# Mutating a nanobody against a Pyrobaculum HEPN domain-containing protein

The target was a HEPN domain-containing protein from Pyrobaculum: MAYCGNALYELERARVSLRGRSPDDLLDAARRVLRAYYYLRGIDPGYALVSLAESALADERLSDLVKAVGLLSLARAYGARRSLVDSARKIVESRCMEVQREYEERCK

The starting binder was a nanobody (VHH): QVQLVESGGRLVQTGGSLRLSCAASGDINDDFILGWFRQAPGKEREFVAAIFLRYGITYYADSVAGRFTISRDNAKNTVALQMNSLKPEDTAIYYCAAFEVFSDPGNNPYWGQGTQVTVSS

Modelled complex:
């Protein structure tokens, strides 16, 4: 598939960002998981998180990632409580694992 | 630029209800999160509730979850905060706030002037 290398790169970078605890680290991870998702579908996605998130709402498997992006954006802007960041982190981690499994199915 | 005007703050008794409103105007679109923060005397401003306009996704502080409801009136670019089961500790100046989601500086929100809510025993 044309974008398997790109998908893997984004997934690897997302896992690195997930080791961080800041809203910025987790937003970077969310963006990269979304980009990997589109690469696995043969699409060269843009970089704008809004456009990626809009497309992800059509897929129930990714709708909670949009919620996570909202929580992280709120936390970055206003210093929201750690519990909100931790909830969003779990969502991003779960979606990263799911897209990683999809990579293994489609590209190996 | 975005302008935010709060209304509805007043004196209410413990256990009472109150509805705050925030009218947003200017360069606002659905890629904004609108929310409410509050500041009691001698305390730091704290998050209360927010709504992601495009998706209708809502967020609440633990201290108000189950008692407060944030909603959007799409026809008027108005965001409302329904406050039920009010307690004296809810006494504060309530500020409407807005920020554009996914903006890199994300730390540059717009603020209203505030509306006073006082909950008496």

The target site was mostly helical. It offered nonpolar side chains such as V50, L57, V66 and L74, the aromatic Y78, a glycine at G70, and polar or charged groups at E54, K67, S73 and R76.

Every judgment of binding here rests on computed structures and their computed ranking, with nothing measured. Each step mutated the parent, meaning the best design so far. Numbering is sequential along each chain and follows no antibody scheme.

## 1. F99M/F102S

Replacing two CDR3 phenylalanines, F99M/F102S, made the design rank worse than the starting nanobody. Flexible methionine and small, polar serine offered less aromatic surface, but neither design could be placed reliably on the target, so no lost contact could be identified.

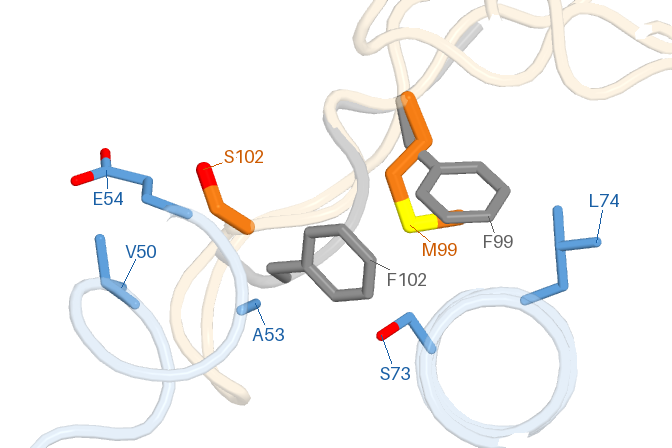
F99M/F102S near target V50, A53, S73 and L74, with the old binder laid onto the new pose, old side chains gray, new ones orange and target residues blue. Each close-up shows one of several predicted models, with close polar atoms joined by dashes; the text goes by what most predictions agree on, which may be fewer bonds.

## 2. Y59L/D104W

Y59L/D104W gave a poorer predicted binder. CDR2 lost an aromatic ring and its hydroxyl, while CDR3 traded a negative charge for a bulky indole. The binding geometry stayed uncertain, and the two effects could not be separated.

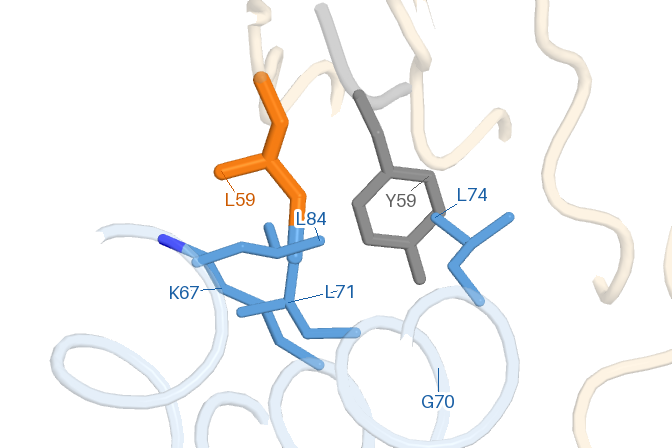
Y59L beside target K67, G70, L71 and L74.

## 3. I33Y/F99W

With I33Y/F99W, the nanobody ranked below its parent. Both mutations enlarged a side chain, one in CDR1 and one in CDR3, yet the extra aromatic surface brought no well-defined binding mode.

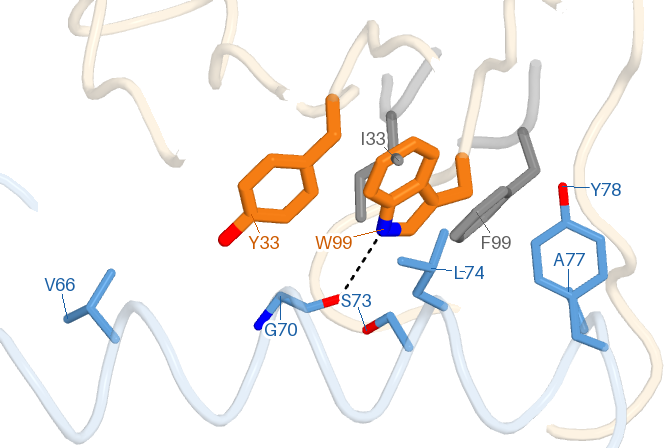
I33Y/F99W with target G70, S73, L74 and Y78.

## 4. F102V

F102V was predicted to be damaging. Valine kept this CDR3 position nonpolar, so its shorter reach or branched shape may have been responsible, although there were no trustworthy contacts to confirm this.

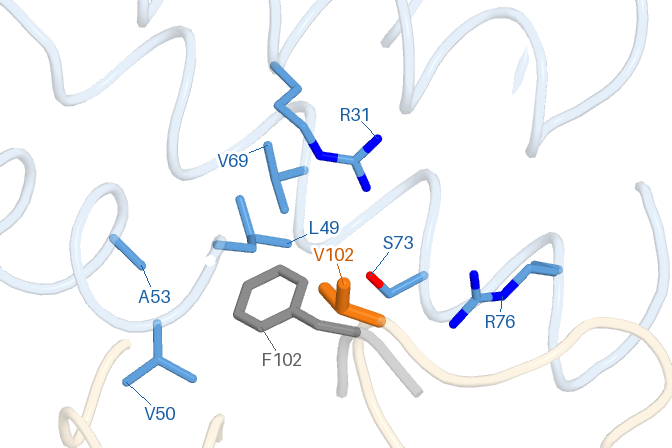
F102V near target L49, V50, A53 and V69.

## 5. Y59K

The CDR2 mutation Y59K ranked worse. A flexible, positively charged chain was apparently a poor substitute for the tyrosine ring, but the binder's placement was too doubtful to show why.

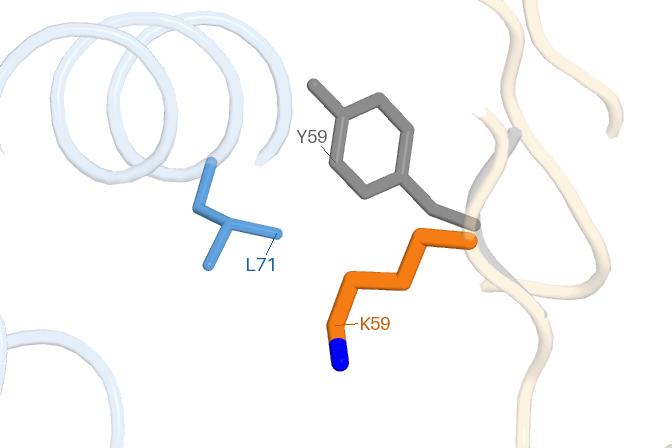
Y59K near target L71, with the old binder laid onto the new pose.

## 6. S103A

S103A was predicted to be tolerated, ranking about level with the parent. Removing this CDR3 hydroxyl left the docking unresolved, and the mutation was not kept.

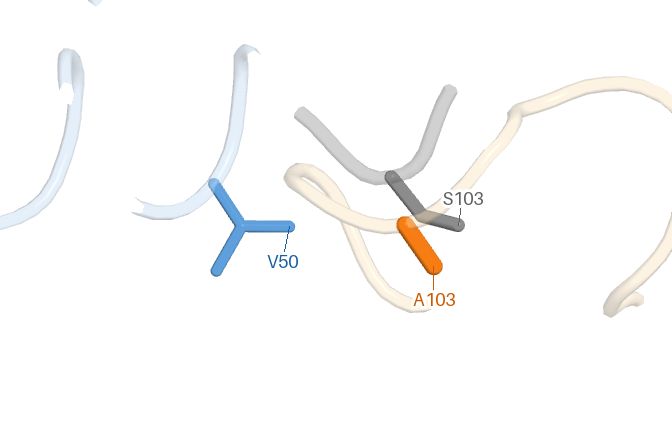
S103A near target V50, with the old binder laid onto the new pose.

## 7. Y59G/F99Y/D104N

The triple mutant Y59G/F99Y/D104N was a poorer predicted binder. It removed a CDR2 side chain and, in CDR3, added a hydroxyl and neutralized a charge. No dependable interface emerged to explain the result, and the starting sequence remained the parent.

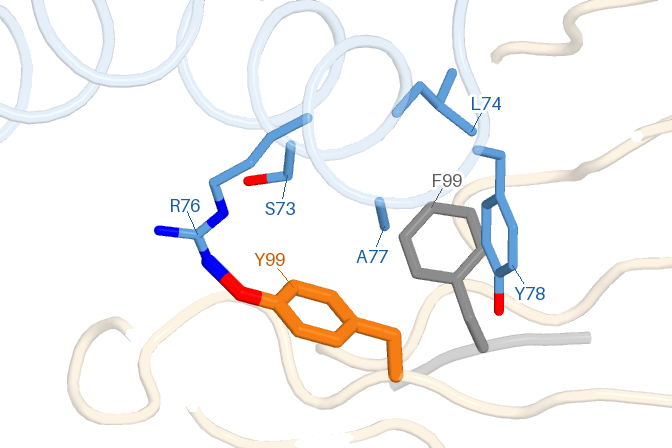
F99Y beside target S73, L74, A77 and Y78.

## 8. Y55T/I57F

Y55T/I57F, both in CDR2, ranked far better and became the parent. The nanobody now had a well-defined position on the target. Binder F57 lay against target S63, V66 and K67, while binder T55 only grazed target L57 and V66.

A phenyl ring suits a valine and the hydrocarbon stem of a lysine, so it may have supplied an anchor. Removing the bulky tyrosine may equally have let the loop settle. Because the mutations arrived together, neither could take the credit alone.

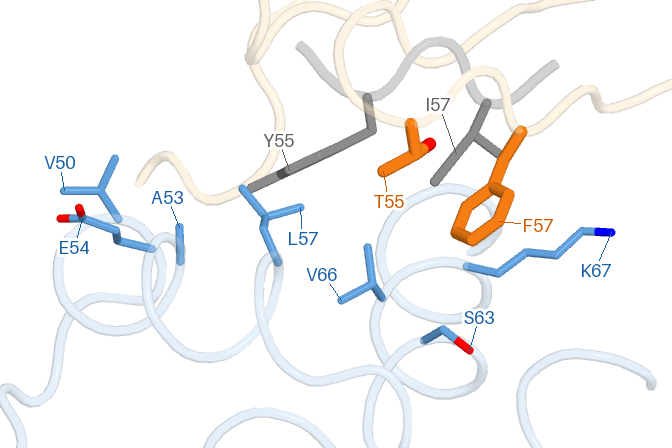
Y55T/I57F among target L57, S63, V66 and K67.

## 9. F52W/F102L

F52W/F102L was predicted to be advantageous and was carried forward. In CDR2, F52 had touched target L57 and V66, whereas W52 covered V66 and G70. Glycine leaves a helix surface exposed, which plausibly suited the broad indole.

In CDR3, L102 kept the phenylalanine's contacts with target L49, V50 and V69, exchanged A53 and L57 for L27, and made a backbone hydrogen bond to S73. Elsewhere, binder R54 formed a salt bridge with target E54, and binder T55 settled against target L57. Binder F57 left target S63, and binder D104 lost its salt bridge to target R31. The gain could have come from several parts of this rearrangement.

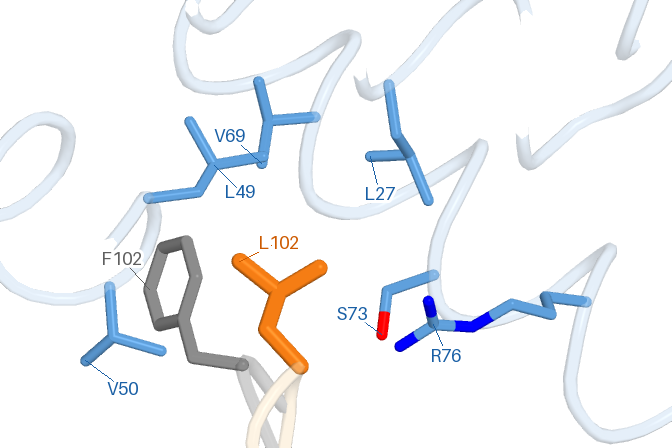
F102L near target L27, L49, V50, V69 and S73, with the old binder laid onto the new pose.

## 10. F99H

F99H produced a better predicted binder, which became the parent. The CDR3 phenylalanine had rested on target S73, L74, A77 and Y78. Histidine retained the packing on L74, A77 and Y78 and added hydrogen bonds to Y78 and to both the backbone and side chain of S73. A ring with polar nitrogens probably matched this partly polar patch better.

Binder I33 and A50 also gained contact with target L74, and binder D31 with target V50, although the backbone bond from binder L102 to target S73 disappeared.

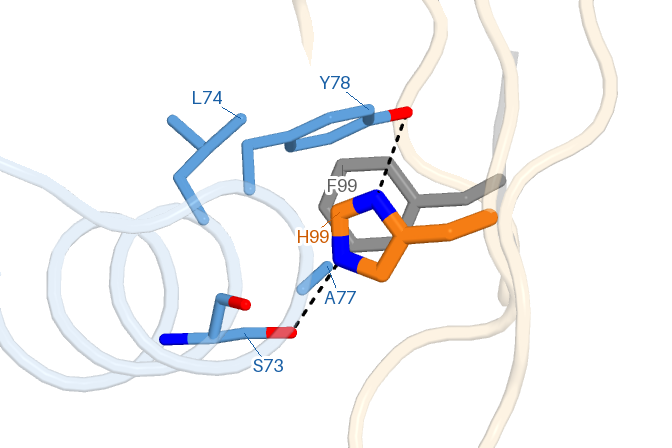
F99H with target S73, L74, A77 and Y78.

## 11. W52S/H99W

W52S/H99W ranked far worse and was discarded. In the parent, binder W52 had spanned target A53, V66, V69 and G70, and binder H99 had hydrogen bonded to target S73 and Y78. The variant could no longer be docked with confidence. Serine was probably too small to replace the indole, and tryptophan may have been too large for the histidine's place, but either change might have dominated.

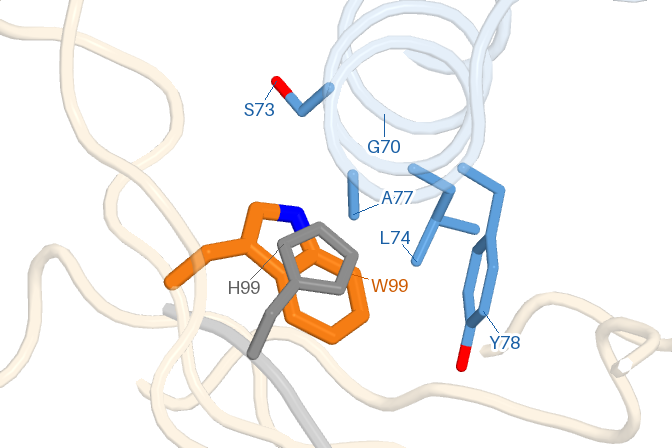
H99W near target G70, S73, L74, A77 and Y78.

## 12. N29T/E100D/L102F

The combination N29T/E100D/L102F ranked better, and all three mutations were kept. Binder positions 29 in CDR1 and 100 in CDR3 had no persistent target contact before or after. The restored F102 packed against target L49, V50 and A53, where leucine had met L49, V50 and V69.

Binder V101 gained target S73, binder R54 shifted from target E54 to L57, and binder W52 lost target V69. Binder D31 left target V50 and lay near E54, a potentially repulsive pairing of acids. The phenyl ring may have fitted its nonpolar patch better, but neither this step nor step 9 compared leucine and phenylalanine in isolation.

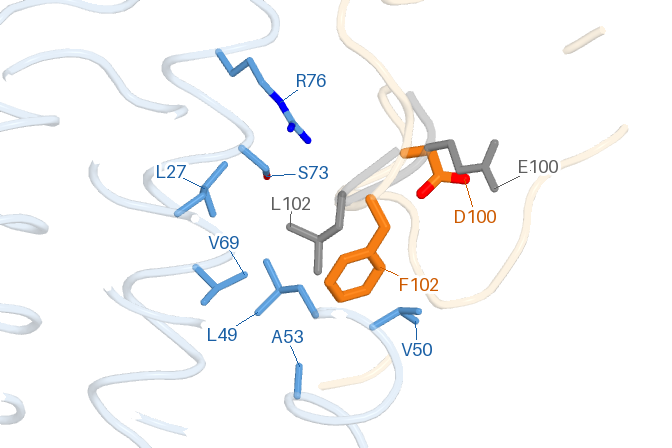
E100D/L102F with target L49, V50, A53 and V69.

## 13. R54K/F102W/S103R

R54K/F102W/S103R was predicted to be damaging. In CDR2, K54 gave up arginine's packing on target L57 and merely brushed S51. Binder W102 met target R31 and V69 instead of L49, V50 and A53, suggesting that the larger ring did not fit the same patch.

Binder R103 preserved the hydrogen bond to target R76, as a backbone contact can despite a new side chain. Binder W52 regained target V69 and binder D31 moved away from target E54, but binder D104 approached the like-charged target D24, and binder T58 lost its backbone bond to target K67.

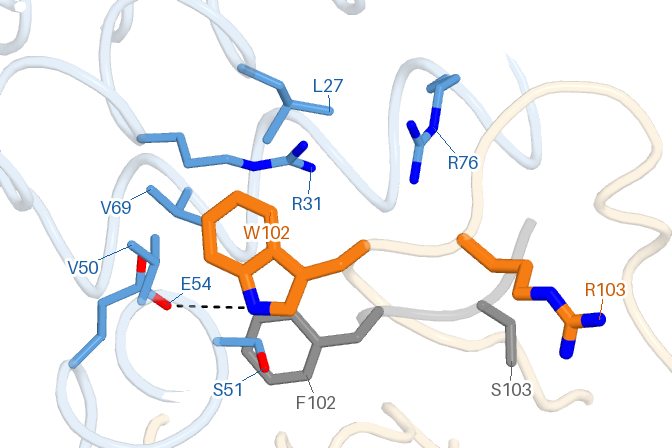
F102W/S103R near target R31, V50, V69 and R76.

## 14. T55P

T55P alone made a far poorer predicted binder. Threonine had leaned on target L57, whereas proline found no lasting contact. Neighboring binder R54 also lost target L57, and framework F47 lost target L74. Proline restricts the backbone and lacks an amide hydrogen, so it may have distorted CDR2. Added contacts from binder W52 to target V69 and binder H99 to target Y78 did not compensate.

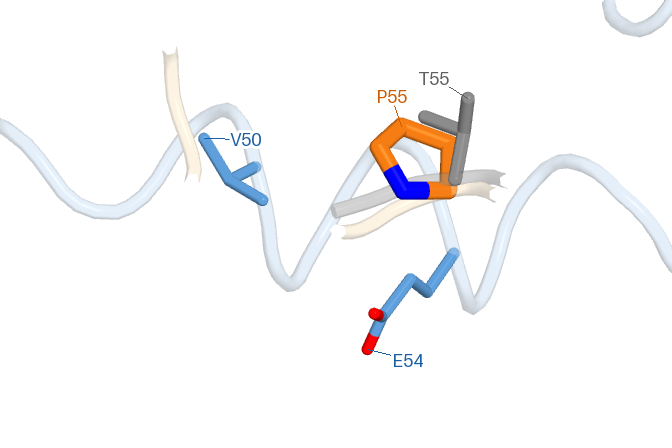
T55P near target V50 and E54, with the old binder laid onto the new pose.

## 15. T55S/Y59G

The CDR2 pair T55S/Y59G ranked far below the parent, and its placement became unreliable. Binder Y59 had lain across target K67, G70, L71 and L74 while hydrogen bonding to the K67 backbone, a role glycine could not fill. That loss was a likely cause, although serine also removed a methyl group from binder T55, which had contacted target L57.

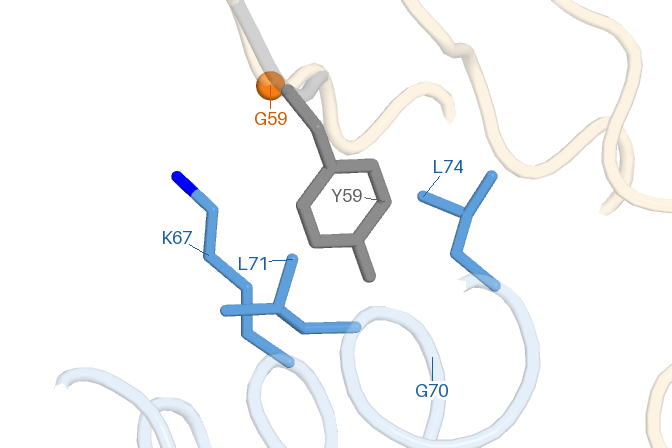
Y59G beside target K67, G70, L71 and L74, with the variant laid onto the earlier design's pose.

## 16. D31G/F57Y

D31G/F57Y ranked worse, leaving the parent unchanged. Glycine in CDR1 removed the acid near target E54 but made no stable contact itself. In CDR2, Y57 packed on target V66 and K67 just as phenylalanine had. Binder P105 lost contact with target R76, but otherwise the contacts did little to explain the decline.

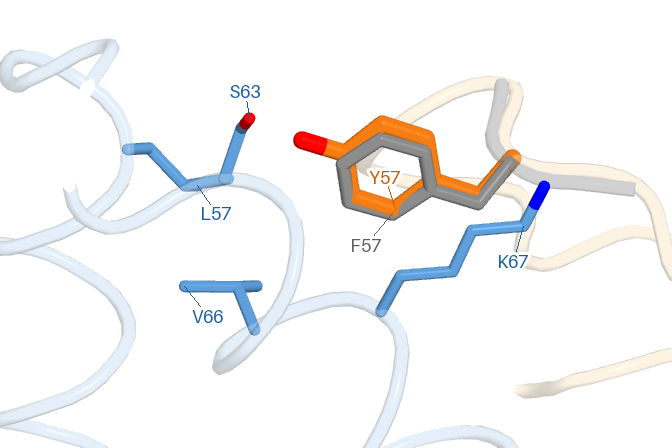
F57Y with target L57, S63, V66 and K67.

## The final design and what the target favors

The best design came from step 12: QVQLVESGGRLVQTGGSLRLSCAASGDITDDFILGWFRQAPGKEREFVAAIWLRTGFTYYADSVAGRFTISRDNAKNTVALQMNSLKPEDTAIYYCAAHDVFSDPGNNPYWGQGTQVTVSS

It carried N29T/F52W/Y55T/I57F/F99H/E100D, with position 102 back at phenylalanine. It ranked far better than the start and had a confidently modelled interface.

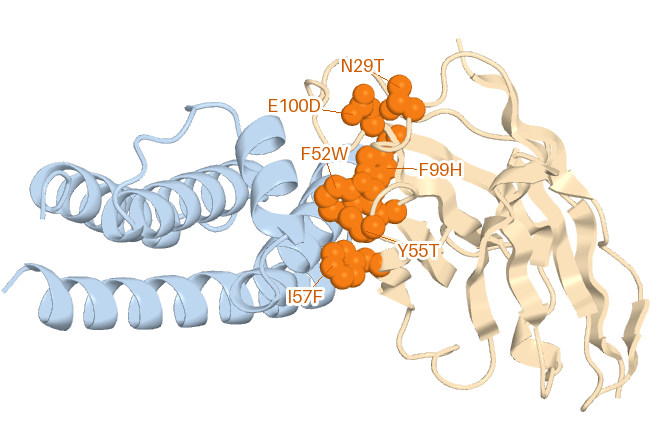
The whole final complex, with the target pale blue, the binder pale orange and side chains that differ from the start as orange spheres.

The predictions favored an aromatic CDR2 over the target helix from V66 to L74. Binder W52 covered target V66 and G70, binder F57 met target V66 and K67, and binder Y59 combined broad packing with a hydrogen bond. A compact threonine at binder position 55 suited target L57.

In CDR3, they favored a small, hydrogen-bonding ring, H99, beside target S73, and a nonpolar side chain, F102 in the best design, on target L49, V50 and A53. The CDR3 backbone bonded to target R76 and Y78, while framework F37 and W111 packed around target Y78.

The predictions argued against proline at binder position 55, lysine at 59 and valine at 102, each tested alone. Combined mutations also cautioned, less directly, against shrinking W52, otherwise replacing Y59, or placing tryptophan at 99 or 102.